# Nanobody substitutions against a Salinisphaera DUF2267 protein

The target is a DUF2267 domain-containing protein from Salinisphaera: MPELGLATIDTSVQETNRWLDALMSELGTHDKQYAFQTLRAVLTTLRDRLPLDQCARFGAQLPLLIRGLYYEGFVPADVPKKYRRADEWRQAIARAGTHIGAEQAGIASRAVFRVLDRELDAGLMNKIGESLPDDIHAVVLH

The starting nanobody, numbered sequentially along its chain: QVQLVESGGGLVQVGGSLRLSCVVSGSISSLSVMGWYRQAPGKRREMVADITSSGSPGYAGSVKGRFTISRDNAKKTSYLQMNNVKPEDTGVYYCRLASYGDYWGQGTQVTVSS

This is the structural model for those sequences.
Amino acid sequence: MPELGLATIDTSVQETNRWLDALMSELGTHDKQYAFQTLRAVLTTLRDRLPLDQCARFGAQLPLLIRGLYYEGFVPADVPKKYRRADEWRQAIARAGTHIGAEQAGIASRAVFRVLDRELDAGLMNKIGESLPDDIHAVVLH
Amino acid sequence: QVQLVESGGGLVQVGGSLRLSCVVSGSISSLSVMGWYRQAPGKRREMVADITSSGSPGYAGSVKGRFTISRDNAKKTSYLQMNNVKPEDTGVYYCRLASYGDYWGQGTQVTVSS
């Protein structure tokens, strides 16, 4: 008997768990809650820093449940944020994820971007990188 | 409920052209991204092109320069113009509407004959 729409839900959960497992490995942790909150903090910070149409293009490539994290609390009228410096990016991460101090925000950013590079199309990720200021782009390079 | 209807698929000769259309019924978000994906026999579904609500297109490397995506927001329609088609372009083409959620069409067959 086919599942009555549950296949979409099952696939979304499996993809989310795969991403979280990959992120735990990149962070060097077994704490899935920490990985989850780290993913959310980096994704929502990226969402707010991208030009609106690139924000939408990137979001469209995310698994459904991760896209939900990405769009949590989104205020489109306020984007893109205008800051250009790496320390401002790190502070934005720390505000979005209070479990992450500004000193750890670079590590968190690189870990998430390593997962993004594995899971998403290389052309998309190159365009996302080009949309970021150079100082910020250097933080997320791995 | 949101429904997507593809049209324009069929048989096309190598080097020829074909235009696919996708019409969305129902409400769509201003953050929507419309796209086209394809699946060849024995292969995974792959992105071909997408386009933002502001009209910014993106393409897979395998089709860049040959295919053009466009959208008409008033008609809630996306178009995929396929030029200089190759045998490897054969497959089922699916329209996608993505925003907070995902909607997919049923697919339209494109077959490139030599």

All structures and binding effects here, however plausible, are computed predictions rather than measurements.

## CDR1 and CDR2 beside target Leu52 and Arg57

The first variant is Asp50Asn in the binder's CDR2, and the predicted call is much worse than the template (the best design so far, here the starting one). Asp50 forms a salt bridge with target Arg57, whereas the variant has no reliable binding pose. Asparagine keeps the shape but drops the charge, which suggests that charge is what counts here.

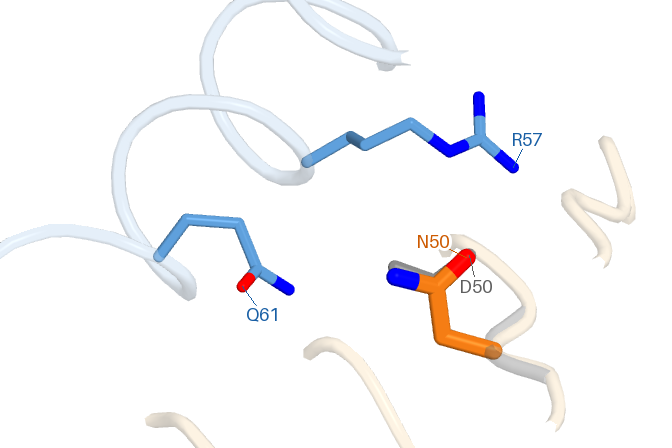
Asp50Asn overlaid on the template's pose near target Arg57 and Gln61, with the old side chain gray, the new one orange and target residues blue. Here and below, any dashes link polar atoms that lie close in one sampled model; the description keeps to bonds found in a majority of the models.

Swapping in Leu31Gly is expected to leave a far weaker binder. This CDR1 leucine rests against target Leu52 and Phe74, and with glycine the complex cannot be modelled convincingly. Glycine removes the hydrophobic side chain and frees the backbone, and either effect could be responsible.

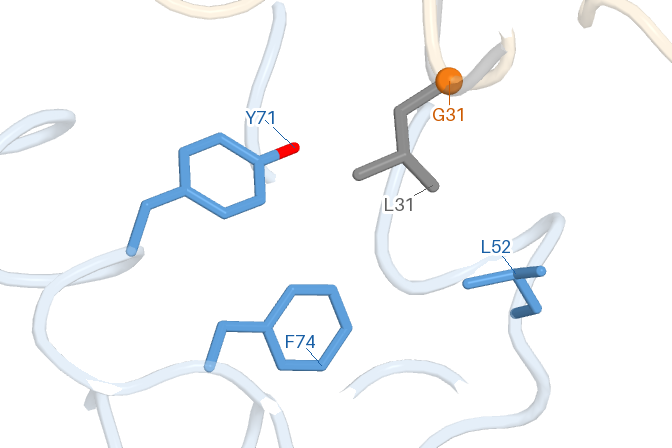
Leu31Gly with target Leu52, Tyr71 and Phe74.

Judged against the template, the Thr52Asn variant's predicted hold is much looser. In CDR2, Thr52 sits against target Asp53 and Arg57, but the asparagine version finds no dependable placement. Although both neighbours are charged, threonine's contribution appears to be compact packing, which an amide may reproduce poorly.

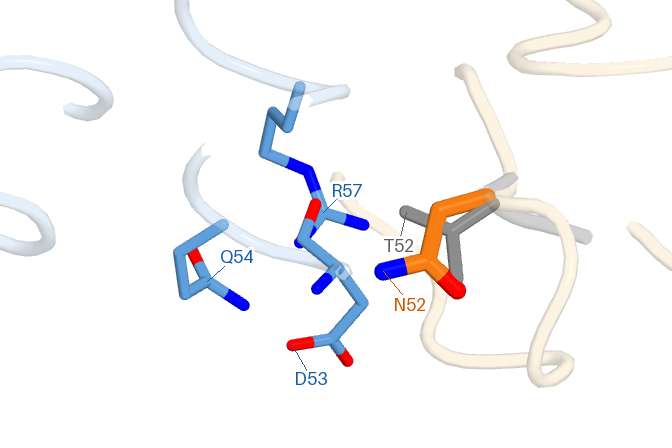
Thr52Asn overlaid on the template's pose, with target Asp53, Gln54 and Arg57.

## CDR3 beside target Ala60 and Arg67

With Arg96Phe, the binder is predicted to hold the target far less firmly. CDR3's Arg96 lies close to target Arg67, a like charge, but also hydrogen-bonds to the backbone of target Ala60. Phenylalanine cannot make that bond, and no trustworthy pose emerges. Any relief from repulsion seems too small to pay for the change.

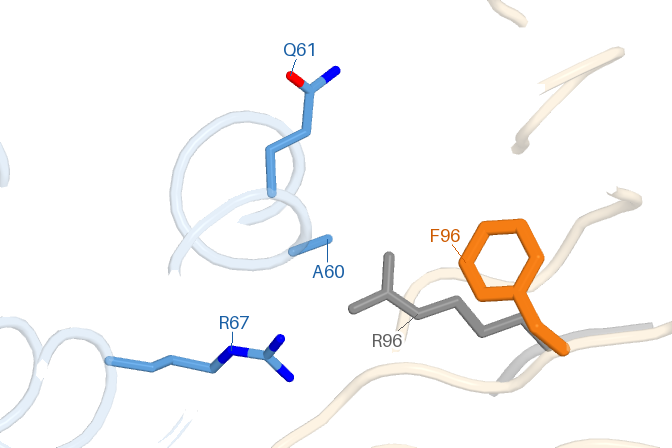
Arg96Phe with target Ala60, Gln61 and Arg67.

Ala98Leu, also in CDR3, is computed to be strongly unfavorable. Ala98 packs against target Ala60, while the leucine variant's position on the target is uncertain. Two alanines in contact allow a very close approach to the target helix, so leucine probably lacks room.

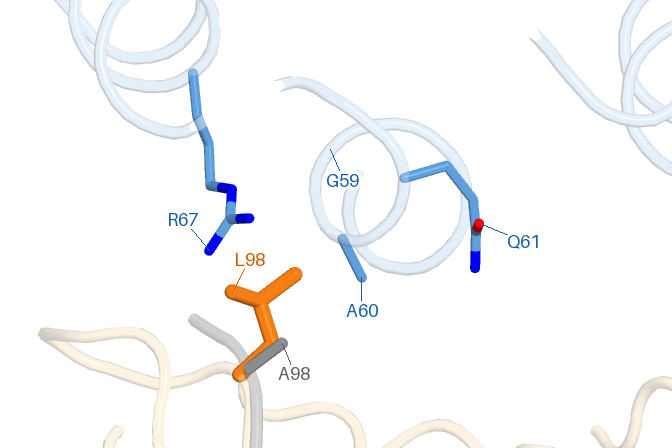
Ala98Leu overlaid on the template's pose, with target Gly59, Ala60, Gln61 and Arg67.

## CDR2 and CDR3 along the target's Asp53–Gln61 helix

Should Ser54Arg be adopted, the target is expected to be held more weakly. This CDR2 serine hydrogen-bonds to target Asp53. Arginine might seem a natural partner for an aspartate, yet it only leans on Asp53, with no salt bridge. The spacing apparently suits a short hydroxyl better than a long cation.

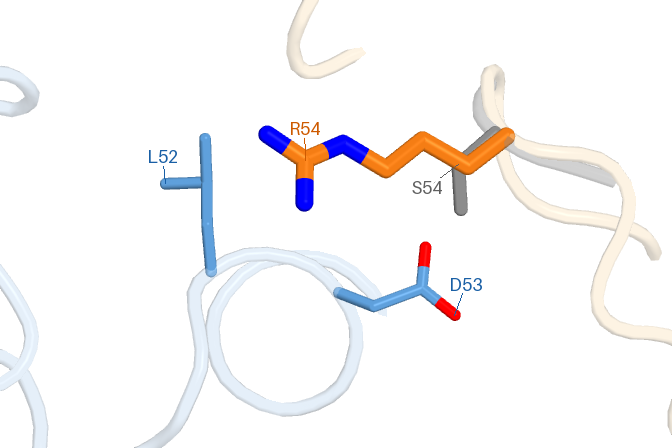
Ser54Arg with target Leu52 and Asp53.

For Ser56Asn in CDR2, the predicted call is essentially no difference. Ser56 makes two hydrogen bonds to target Arg57, one involving backbone, and Asn56 retains only the backbone one. The serine's other bond therefore seems to add little, and the template stays as it is.

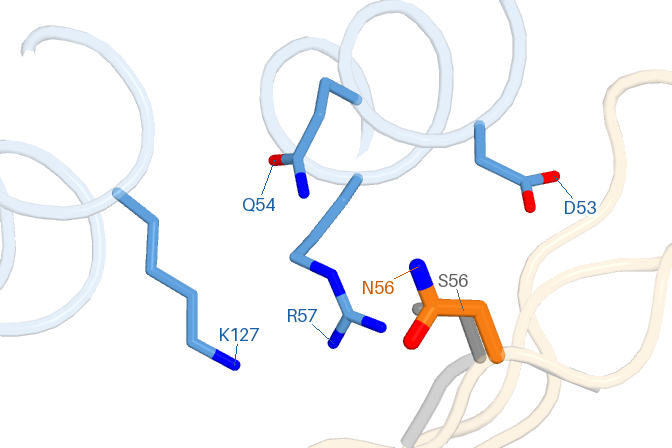
Ser56Asn with target Asp53, Gln54, Arg57 and Lys127.

Swapping in Asp50Gly and Gly101Ser together leaves a far weaker binder in the prediction. The template has Asp50's salt bridge to target Arg57 and a backbone hydrogen bond from CDR3's Gly101 to target Arg67; the variant has no credible pose. Given Asp50Asn, losing the acid could be enough, so Gly101Ser cannot be judged separately.

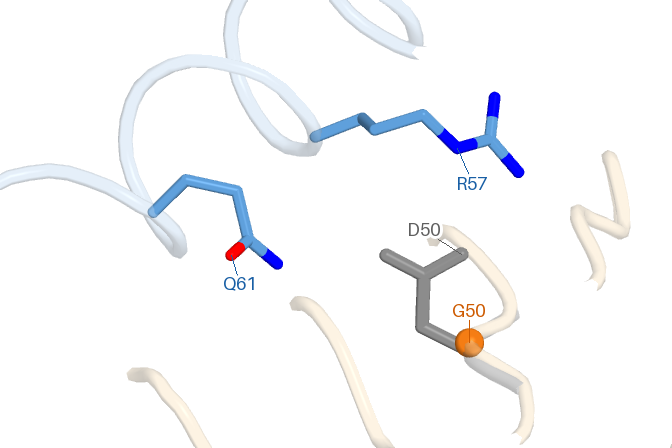
Asp50Gly overlaid on the template's pose, with target Arg57 and Gln61.

Judged against the template, a variant combining Ser56Asp and Ser99Pro has a firmer predicted hold. Asp56 keeps the backbone bond to target Arg57 and adds salt bridges to target Arg57 and Lys127, plus a hydrogen bond to target Gln54, despite the nearby negative charge of target Asp53. In CDR3, Ser99 only grazes target Arg67 and Tyr71, whereas Pro99 nestles against target Ala56, Gly59, Ala60 and Tyr71.

Other binder residues adjust too. Val33 trades target Ala60 for Arg57, Pro57 gains a backbone hydrogen bond to target Lys127, and Tyr100 reaches target Ala56. Charge pairing and a snug proline ring could both contribute, and this variant cannot separate them. Both substitutions enter the template.

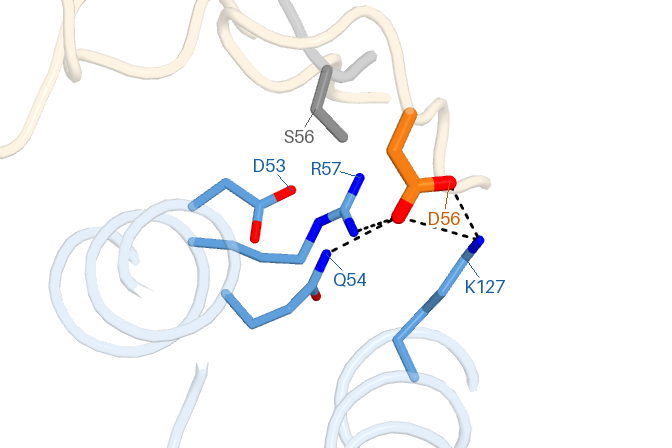
Ser56Asp with target Asp53, Gln54, Arg57 and Lys127.

## CDR1 and its CDR2 neighbours

With Val33Gln and Asp50Trp, the binder holds the target less firmly in the model. In the template, CDR1's Val33 touches target Ala56 and Arg57, and Asp50 pairs with that arginine. The variant docks differently: Gln33 hydrogen-bonds to the backbone of target Gly28 and His30 and to the His30 side chain, and touches target Thr29, while Trp50 lies on His30. These new contacts apparently fail to replace the old site, though neither substitution can be blamed alone.

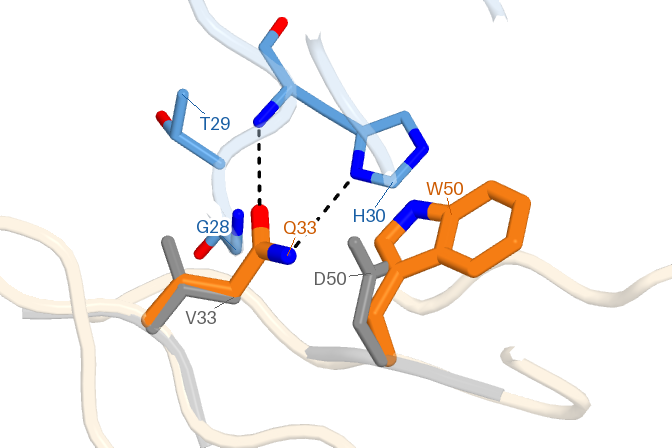
Val33Gln and Asp50Trp with target Gly28, Thr29 and His30, the old binder overlaid on the new pose.

Leu31Tyr comes out strongly unfavorable in the prediction. In the current template, Leu31 merely brushes target Ala56, yet tyrosine leaves no well-defined complex. So faint a contact does not explain the result. Since glycine also fares badly here, leucine may help shape CDR1.

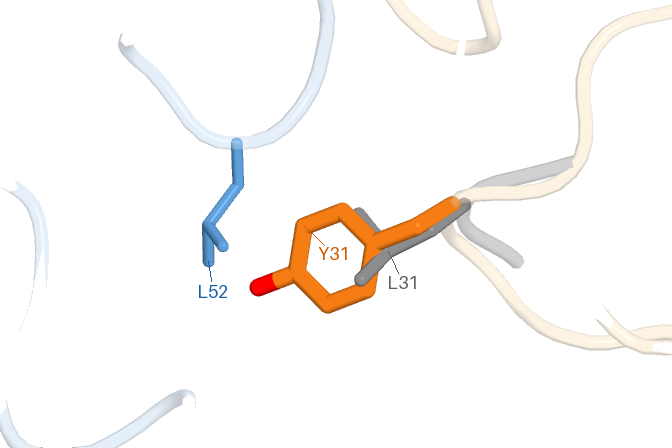
Leu31Tyr with target Leu52.

Should Thr52Val be adopted, the target is predicted to be held more tightly. Val52 packs against target Asp53 and Arg57 just as threonine does, so the contacts alone do not show why. Valine keeps the branched shape but replaces a hydroxyl with a methyl, which probably suits the nonpolar stems of those side chains and costs less to bury. That also fits the asparagine result. Val52 joins the template.

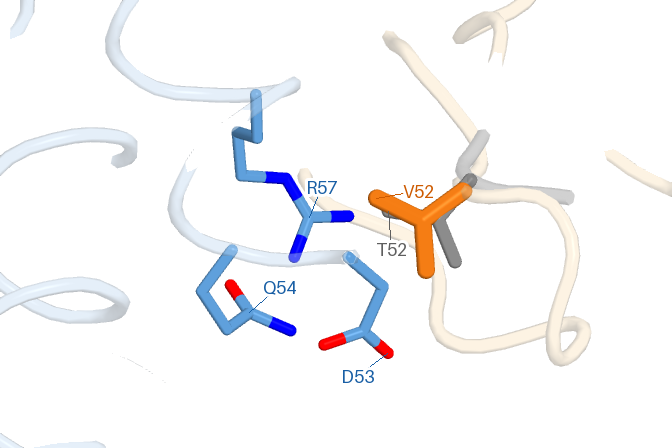
Thr52Val with target Asp53, Gln54 and Arg57.

For Pro57Ala in CDR2, the computed call is much worse. The binder's Pro57 hydrogen-bonds through its backbone to target Lys127, and the alanine variant cannot be placed with confidence. Alanine has the same backbone carbonyl, so the likelier loss is the rigidity that positions it and the adjacent Asp56.

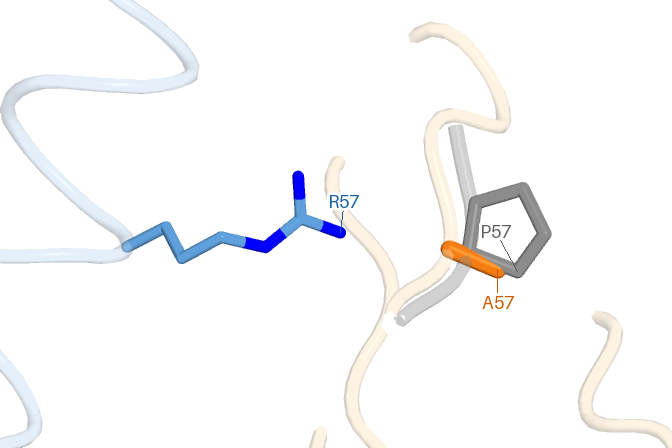
Pro57Ala overlaid on the template's pose, with target Arg57.

Swapping in Val33Asp is predicted to give a far weaker binder. Val33's packing against target Ala56 and Arg57 gives way to an unresolved pose. Even with an arginine nearby, this spot seems to need a nonpolar group, consistent with the earlier variant containing Gln33. A carboxylate could also repel the binder's own Asp50.

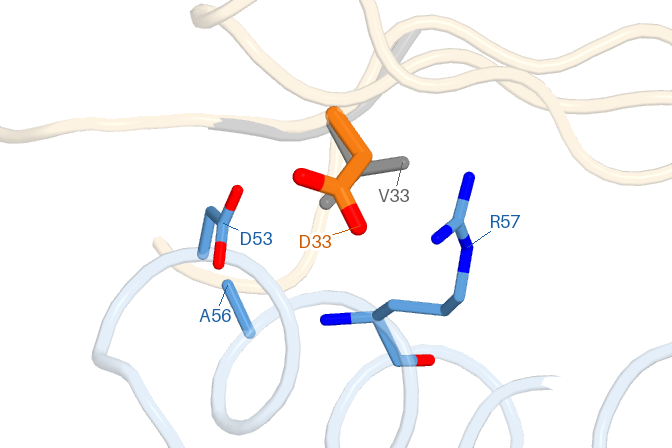
Val33Asp overlaid on the template's pose, with target Asp53, Ala56 and Arg57.

## The target surface from Tyr71 across to Lys127

Judged against the template, the Pro99Leu variant's modelled hold is looser. Pro99 fits against target Ala56, Gly59, Ala60 and Tyr71, but Leu99 just skims Arg67 and Tyr71, as serine does. The binder's Val33 returns from target Arg57 to Ala60, its Pro57 loses target Lys127, and its Tyr100 loses target Ala56. Because Asp56 is still present, this reversal suggests that proline's shape, more than hydrophobicity alone, seats the binder.

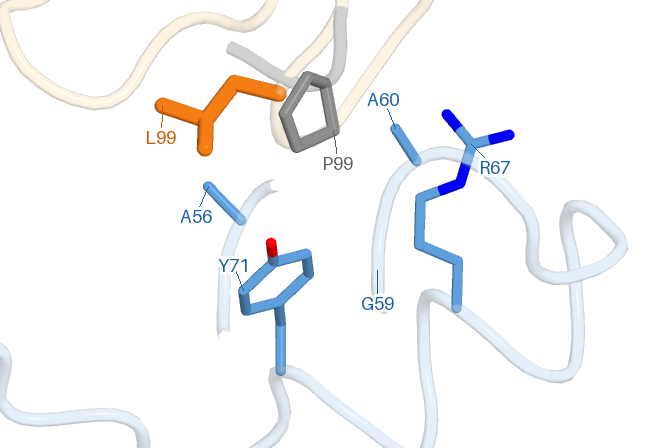
Pro99Leu with target Ala56, Gly59, Ala60, Arg67 and Tyr71.

With Val52Tyr, the binder is expected to hold the target much less firmly. Val52 is tucked against target Asp53 and Arg57, and no convincing pose survives with tyrosine. The ring is probably too large. Together with asparagine, threonine and valine, this points to a tight space favoring a small, branched, nonpolar side chain.

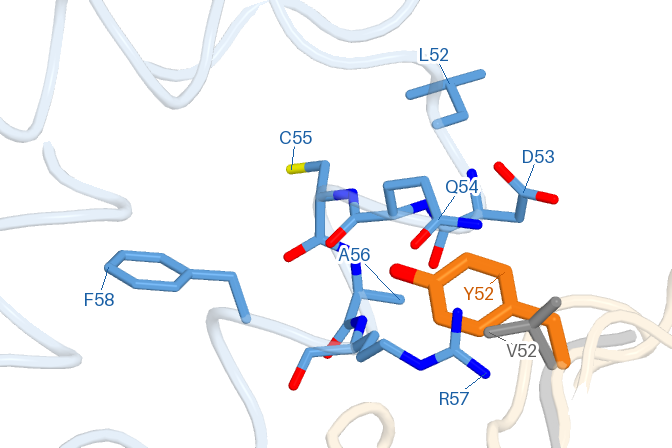
Val52Tyr overlaid on the template's pose, with target residues Leu52 through Phe58.

Gly58Phe in CDR2 is predicted to be favorable. Gly58 hardly reaches target Arg57 and Lys127, while the new phenylalanine lies against target Gly123, Leu124 and Lys127 on another helix. The target's glycine presumably leaves room for the ring, with the leucine and the lysine's carbon chain supplying nonpolar surface. The substitution is carried forward.

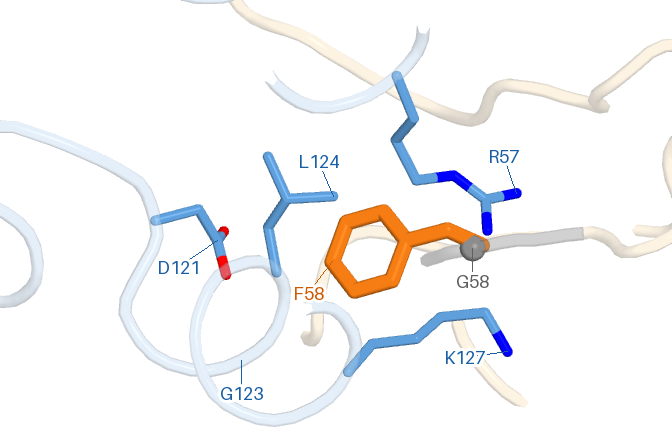
Gly58Phe with target Arg57, Asp121, Gly123, Leu124 and Lys127.

## What this target wants from a binder

The best design overall carries Thr52Val, Ser56Asp, Gly58Phe and Ser99Pro. It has a confidently modelled interface and is predicted to bind far better than the starting nanobody.

Its sequence: QVQLVESGGGLVQVGGSLRLSCVVSGSISSLSVMGWYRQAPGKRREMVADIVSSGDPFYAGSVKGRFTISRDNAKKTSYLQMNNVKPEDTGVYYCRLAPYGDYWGQGTQVTVSS

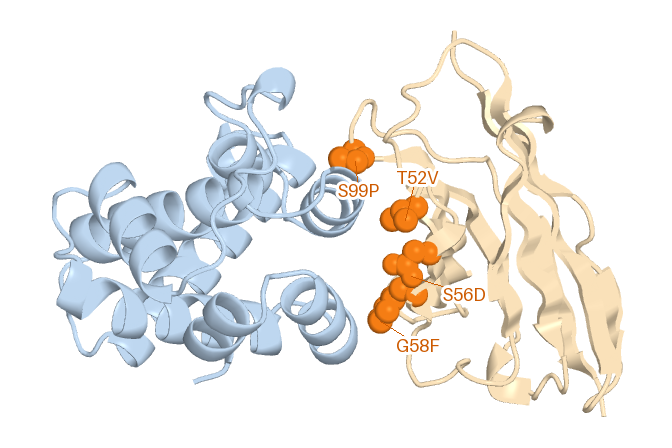
The whole final complex, with the target pale blue, the binder pale orange and the side chains that differ from the start shown as orange spheres.

The predictions favor surrounding target Arg57 with both charge and close packing. On the binder, that means an acid at 50, small branched hydrophobes at 33 and 52, and probably a second acid at 56 that also reaches target Lys127, although Asp56 is never introduced alone. They also favor a short hydroxyl at binder position 54 for target Asp53, proline at 57, and an aromatic ring at 58 over target Gly123, Leu124 and Lys127.

In CDR3, the models prefer Arg96 for its bond to the target's Ala60 backbone, a small residue at 98, and Pro99 against the flat patch of target Ala56, Gly59 and Ala60. Three binder residues complete the modelled interface without being varied: framework Tyr37 hydrogen-bonds to target Gln61, Tyr100 packs on target Ala56 and Tyr71 and hydrogen-bonds to the latter, and Asp102 forms a salt bridge with target Arg67.

The predictions argue against neutralizing the binder's Asp50, adding bulk at 52 or 98, placing strongly polar groups at 33 or 52, and replacing either proline. They also favor keeping Leu31, despite its faint contact. Finally, they discourage choosing substitutions by neighbouring charge alone, since Ser54Arg, Val33Asp and Arg96Phe all look sensible electrostatically and all weaken predicted binding.